Mutating a minibinder against a carboxypeptidase regulatory-like protein

The target is a carboxypeptidase regulatory-like domain-containing protein from Natronospirillum. The site is mostly beta strand, with neighboring loops and a short stretch of helix. Structures here are predicted, and binding outcomes are computed from them rather than measured.

Target sequence: MKTLMQLASTGLLALALALPAAALDYWSGGVGSEARAEAPTDYNTTFEFFERSGSFLAGVEVRLTDGNGDVLLETTSTGPWLMVNLDEGAYRIEATRESTGEVQRVRFNVASGQQEKYGLRFME

Starting binder, 66 residues: DEITVSDEDQKEANKIYNKVKEKYPDKDDKDRFLVYFDSDDDGRYLTVGRLDKNGNFSLVDKYKLK

In silico complex, binder last:
């Protein structure tokens, strides 16, 4: 009879594969007034991107990390808005304008039951 | 450089941002008000800008944050 005891050792490798790779749910958009009027209202955190002139921007690379330094989201905005739902806690956003390489960095907090909105103005 | 928003600053910023956007919703890509975090050697600010229908940007107000 074949012994299955050697298969128990492979369980340790499976544990390493259990690291969460869950992407944070997000929404990006808002190109044009109709899209902005139809934007979702069930996210608690909104980032709004625009340039020095006040024109709305898309193509902002976002890296969002929590207070432990874990990366929650890496994406590129498809409009002037990027929306996420965040639990109460401390966070950091690093937003890079793809066309120029300019970076905006903000440390912020999310409070329970609050909606948070952050305007980021890119000067280049 | 990096902007850190304290709890007090965040509450004031959210109040000002929501008041501006509620009164002046963005209907066009121009002819709108903009609210954003800004800083200089003297401090940190919540800044309100105006983009008029001709595309001219001007500073309307700055609120020094604590």
């Amino acid at each position: 009879m074949k012994t299955l005891m050697q298969l128990a050792s492979t369980g340790l490798l499976a544990l390493a594969l259990a690291l969460p790779a869950a992407a944070l749910d997000y929404w990006s958009g808002g190109v044009g007034s109709e899209a902005r009027a139809e934007a979702p209202t069930d996210y608690n955190t909104t980032f709004e991107f625009f340039e020095r002139s006040g024109s709305f921007l898309a193509g902002v690379e976002v890296r969002l990390t929590d207070g432990n330094g874990d990366v929650l989201l890496e994406t590129t905005s498809t409009g002037p808005w990027l929306m996420v739902n965040l639990d109460e806690g401390a966070y950091r956003i690093e937003a890079t304008r793809e066309s120029t390489g300019e970076v905006q960095r903000v440390r912020f907090n999310v409070a329970s039951g609050q909606q948070e909105k952050y305007g980021l103005r890119f000067m280049e | 450089d990096e902007i850190t928003v304290s709890d007090e600053d965040q509450k004031e910023a959210n109040k000002i941002y929501n008041k501006v956007k509620e009164k002046y919703p963005d209907k066009d890509d121009k002819d709108r008000f903009l609210v954003y975090f800004d800083s200089d050697d003297d401090g940190r600010y919540l800044t309100v800008g105006r983009l008029d229908k001709n595309g001219n940007f001007s500073l309307v107000d700055k609120y020094k944050l604590k």

The binder's first strand pairs with the target's Arg105 and Arg107, while its second lies across the target's Phe50, Gly119 and Arg121. Each mutant is compared with the parent, the best design so far.

R32L+Y36K is predicted to be highly unfavorable for binding. In the parent, binder Arg32 hydrogen-bonds to the target's Gly54 backbone, and binder Tyr36 rests on target Phe50, Gly119 and Arg121. The mutant cannot be placed reliably, and either substitution could be responsible.

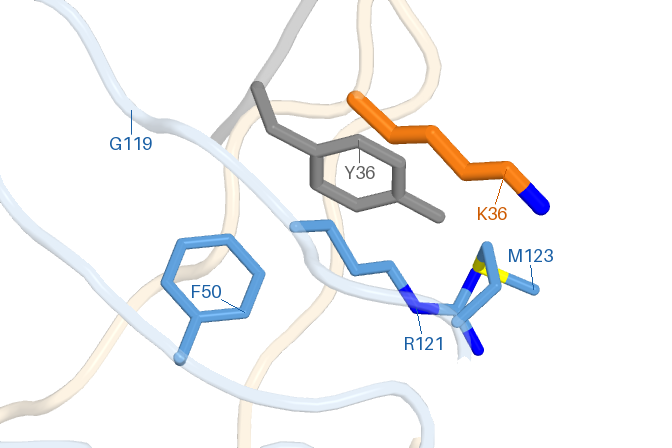
Y36K overlaid on the parent's pose near target Phe50, Gly119 and Arg121, with the old side chain gray, the new one orange and target residues blue. Throughout, dashed lines are the polar contacts of just the one model drawn; some don't hold up in repeat predictions, and the text doesn't count them.

In the D1E+Y36R mutant, predicted recognition of the target is far poorer. Again no dependable pose emerges. Binder Asp1 only grazes the target, so suspicion falls on replacing the binder's Tyr36 ring with a positive charge beside target Arg121.

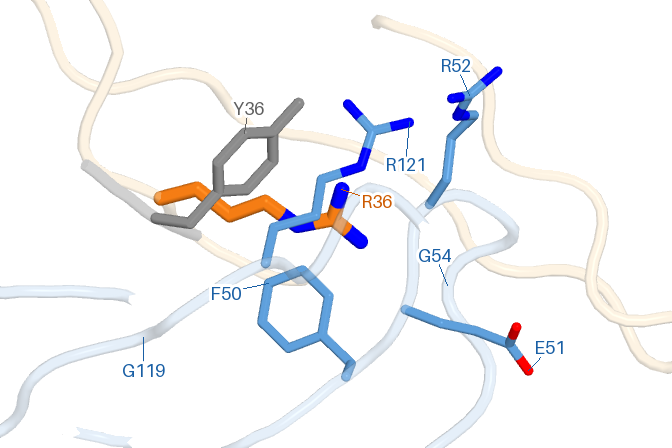
Y36R overlaid on the parent's pose near target Phe50, Gly119 and Arg121.

With L34Y, the modelled interaction is greatly strengthened. On the binder's second strand, leucine lies against target Phe50, whereas tyrosine also covers Glu48, Gly54 and Phe56 and hydrogen-bonds to the Gly54 backbone. A flat ring probably suits this aromatic patch. This mutant becomes the parent.

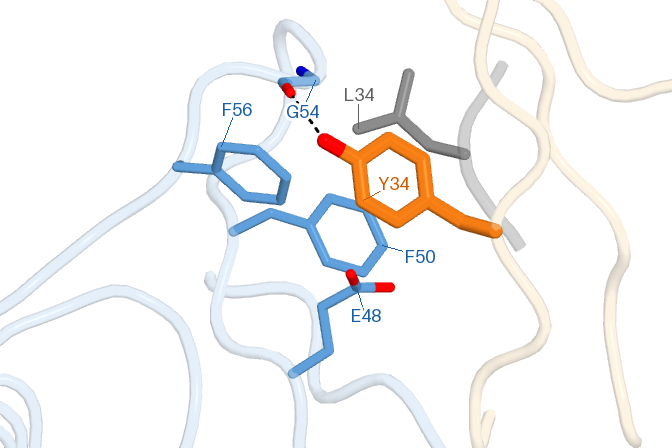
L34Y with target Glu48, Phe50, Gly54 and Phe56.

For I3W+D29Q, predicted binding deteriorates sharply. In the parent, binder Ile3 pairs with the target strand and touches its Val106, while binder Asp29 forms a salt bridge with target Arg36. Added bulk or lost charge could matter, but the mutant's pose is too uncertain to tell.

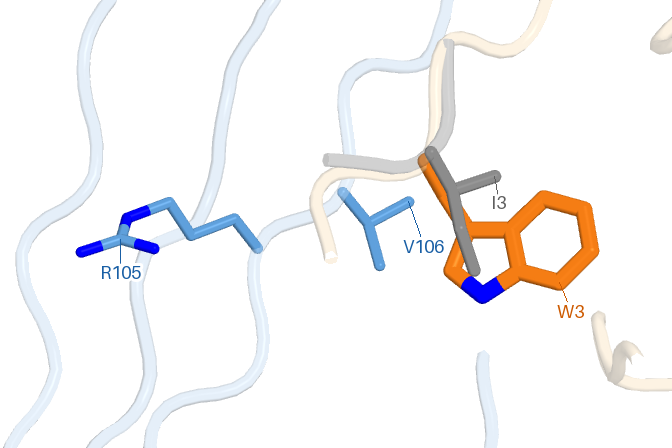
I3W beside target Arg105 and Val106.

Q10S+Y34W is computed to be strongly unfavorable. Serine in the binder's helix loses glutamine's hydrogen bonds to the target's Asn109 backbone and Tyr118. Tryptophan covers the same patch as tyrosine, but neither it nor binder Arg32 hydrogen-bonds to target Gly54. The two mutations' effects cannot be separated.

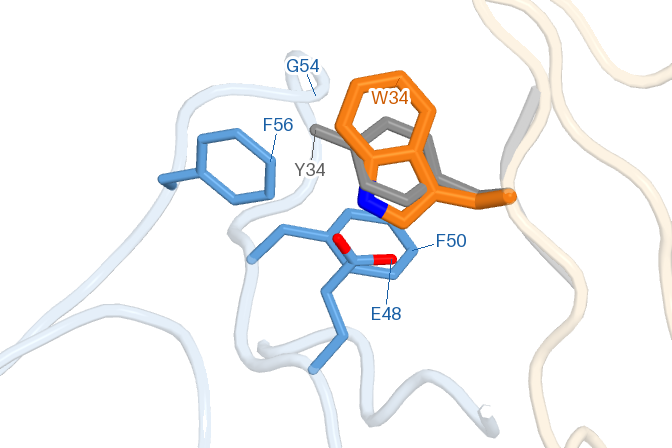
Y34W with target Glu48, Phe50, Gly54 and Phe56.

In the D1Y+D29R mutant, expected recognition is poorer. The terminal tyrosine finds target Gln104, but reversing the charge at binder position 29 removes the salt bridge to target Arg36. Binder Arg32 also ends up near that arginine, so repulsion may contribute.

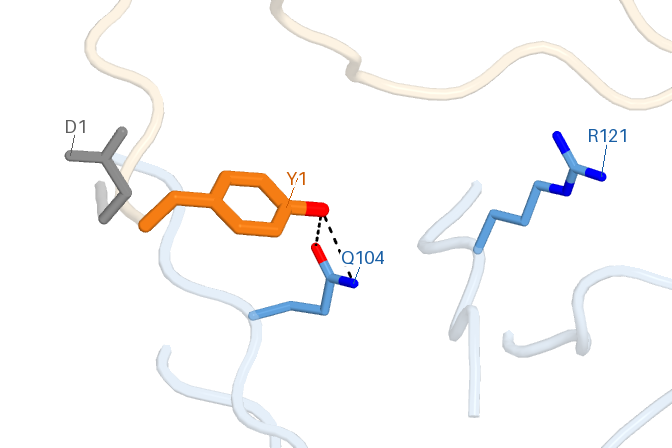
D1Y with target Gln104 and Arg121.

With V5L+D7K+N14R, the predicted interaction is strengthened. Binder Leu5 keeps valine's backbone bonds and adds contact with target Val106. In the binder's helix, two residues that made only glancing contact now engage: Lys7 lies against target Asn109, and Arg14 forms a hydrogen bond with target Gln114 and a salt bridge with Glu116. Any of these may help, and all three mutations carry forward.

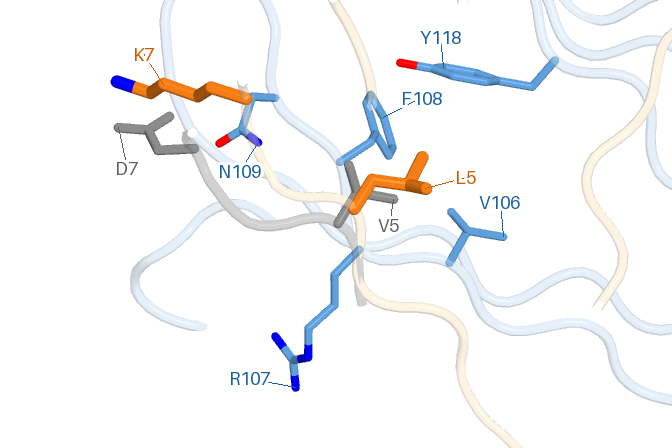
V5L and D7K along target Val106, Arg107, Phe108 and Asn109.

For E2W, modelled binding deteriorates greatly. Glutamate in the binder's N-terminal loop forms salt bridges with target Arg92 and Arg107. Tryptophan touches both but offers no countercharge, and the bridge from binder Asp29 to target Arg36 also disappears. This basic patch appears to need charge more than bulk.

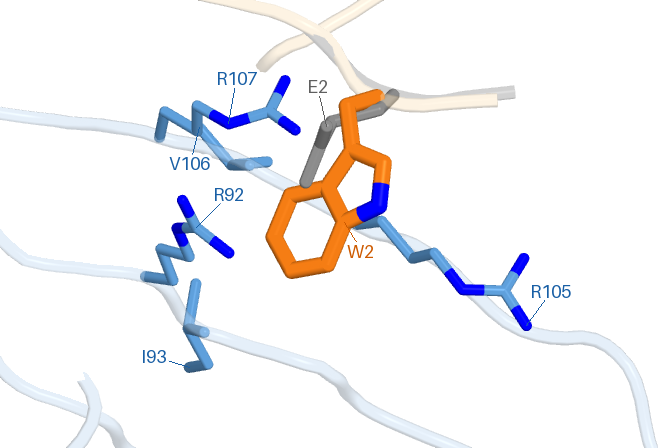
E2W among target Arg92, Arg105, Val106 and Arg107.

Y34F+Y36W is predicted to be favorable. Both new rings keep their predecessors' packing partners while giving up hydrogen bonds, to target Gly54 and Arg121 respectively. Binder Asp28 also gains a salt bridge with target Arg36. Aromatic packing seems to matter more than the hydroxyls, although neither mutation can be credited alone. The pair joins the parent.

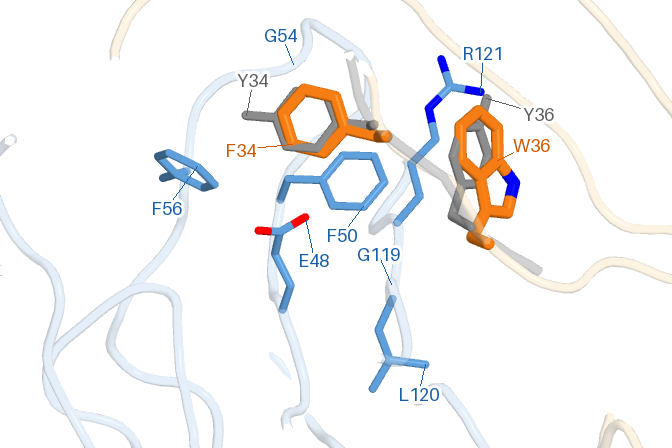
Y34F and Y36W over target Phe50, Phe56, Gly119 and Arg121.

In the F34L mutant, computed recognition is far poorer. Leucine retains target Phe50 and Gly54 but no longer reaches Glu48 or Phe56, and binder Asp28 loses its salt bridge. This mirrors L34Y and supports the value of a ring here.

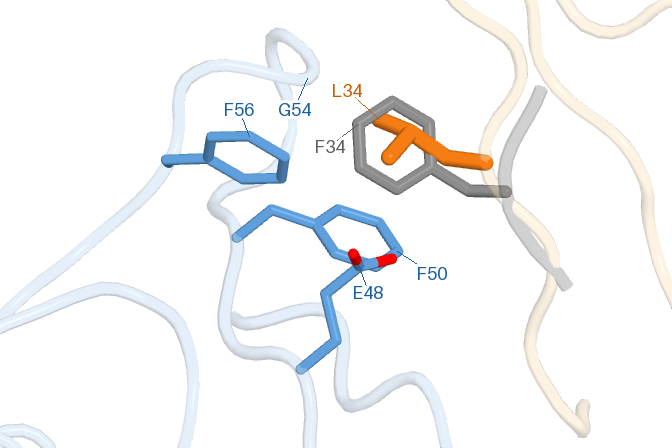
F34L with target Glu48, Phe50, Gly54 and Phe56.

With Y17K, the predicted interaction is essentially preserved. Tyr17 in the binder's helix has no stable partner, while lysine forms a salt bridge with target Glu116 and a hydrogen bond to the Lys117 backbone. Loss of the bridge from binder Asp29 to target Arg36 may offset these gains. The parent stays.

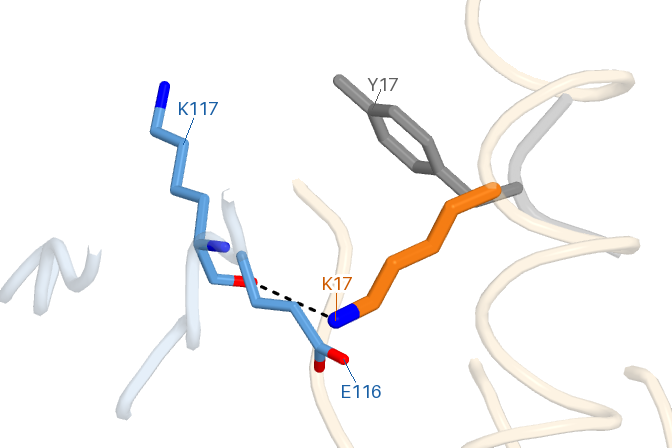
Y17K beside target Glu116 and Lys117.

For R14S+D28K+D29E, expected binding deteriorates. Serine is too short to keep arginine's bonds to target Gln114 and Glu116. In the binder's loop, Glu29 maintains a bridge to target Arg36, but Lys28 forfeits the other. Either loss could explain the decline.

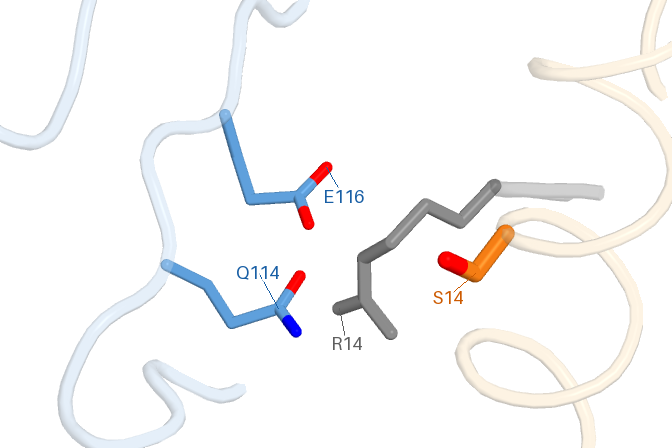
R14S near target Gln114 and Glu116.

E2W+I3E+T4E is modelled as highly unfavorable. Tryptophan again removes the salt bridges to target Arg92 and Arg107, and the new glutamates do not replace them. The binder shifts, and its Glu3 and Leu5 keep little of the original strand pairing. E2W alone is already costly, so the glutamates' share is unclear.

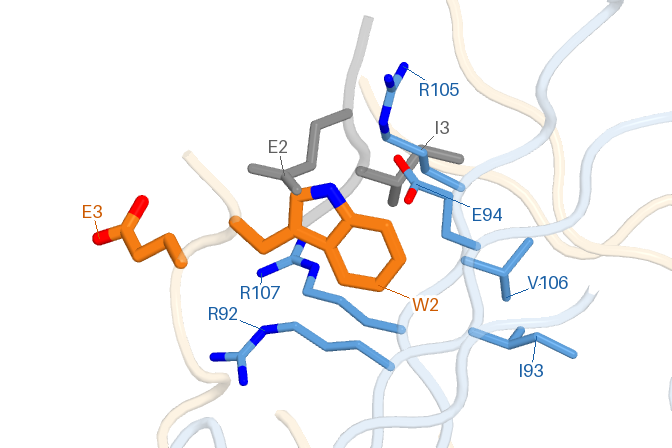
E2W and I3E near target Arg92, Arg105 and Arg107, with the parent overlaid on the new pose.

In the L5Y+D28E+D29Y mutant, predicted recognition is much poorer. Binder Tyr5 keeps leucine's contacts, but neither new loop residue holds target Arg36, even though Glu28 is still acidic. Binder Gln10 also loses a hydrogen bond to target Asn109. The loop is a plausible cause, though not an isolated one.

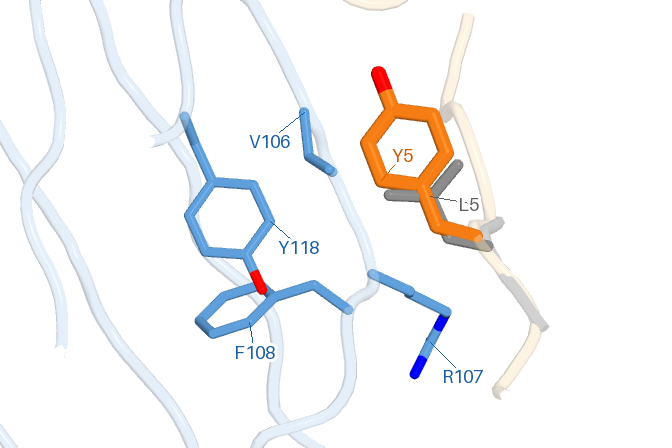
L5Y beside target Val106, Arg107, Phe108 and Tyr118.

With D28K+R32Y, the computed interaction is weakened. Tyrosine trades arginine's bond to the target's Gly54 backbone for hydrogen bonds to Glu48 and Lys117, still touching Phe56. Both salt bridges to target Arg36 vanish, perhaps because lysine makes the binder's loop less attractive to it.

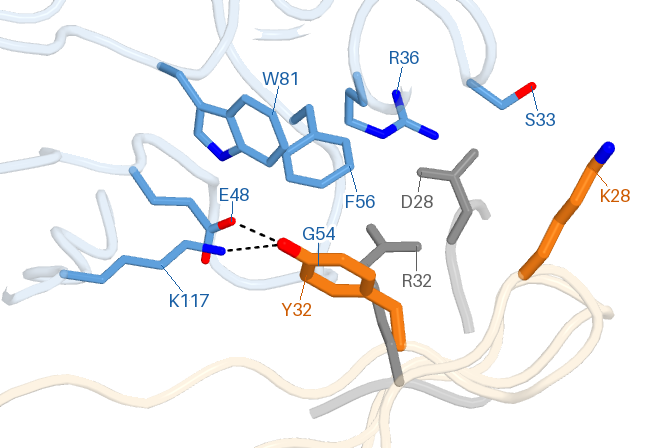
D28K and R32Y with target Arg36, Glu48, Phe56 and Lys117.

For K7N+D29E+W36T, predicted binding deteriorates severely. Binder Asn7 adds a hydrogen bond to target Asn109, but the loop loses both bridges to target Arg36. Threonine still touches target Phe50 and Gly119 without reaching Arg121, so reduced coverage probably contributes.

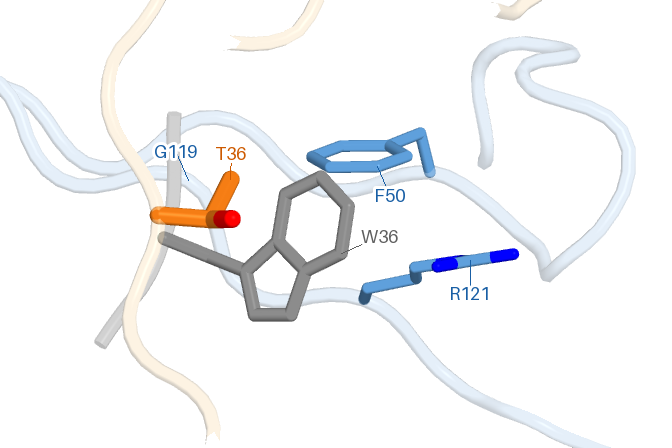
W36T with target Phe50, Gly119 and Arg121.

D1Y+R32Y+F34L is predicted to be unfavorable. Binder Tyr1, like aspartate, hardly meets the target. Leu34 loses target Phe56, and the loop's bridges to target Arg36 disappear. Binder Tyr32 contacts target Phe56, Glu48 and Lys117, which might explain why the decline is milder than with F34L alone.

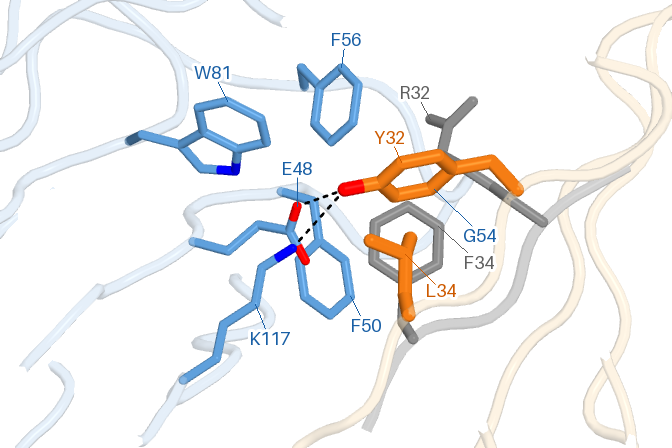
R32Y and F34L with target Glu48, Phe50, Phe56 and Lys117.

The best design overall carries V5L+D7K+N14R+L34F+Y36W. Its interface is modelled with confidence, and its predicted binding is far better than the starting binder's.

Final sequence: DEITLSKEDQKEARKIYNKVKEKYPDKDDKDRFFVWFDSDDDGRYLTVGRLDKNGNFSLVDKYKLK

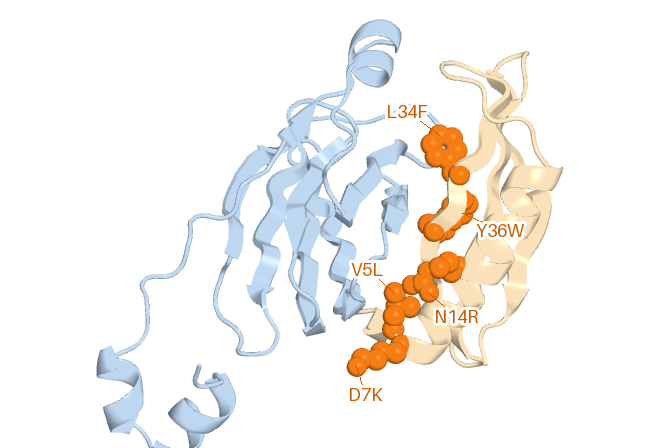
The final complex, with the target pale blue, the binder pale orange and side chains that differ from the start as orange spheres.

The predictions favor aromatic side chains on the binder's second strand: phenylalanine or tyrosine at 34, over target Phe50 and Phe56, and tryptophan or tyrosine at 36, reaching target Arg121. They also favor glutamate at binder position 2, facing target Arg92 and Arg107, followed by a strand whose backbone pairs with the target's. Single mutations support positions 2 and 34 most directly.

Less certainly, since the evidence comes from combined mutations, they favor binder aspartates at 28 and 29 for target Arg36, leucine at 5 for target Val106, lysine at 7 and glutamine at 10 for target Asn109, and arginine at 14 for target Glu116. The binder choices to avoid are leucine at 34, tryptophan at 2 and, more tentatively, small or basic residues at 36 and positive charges at 28 or 29.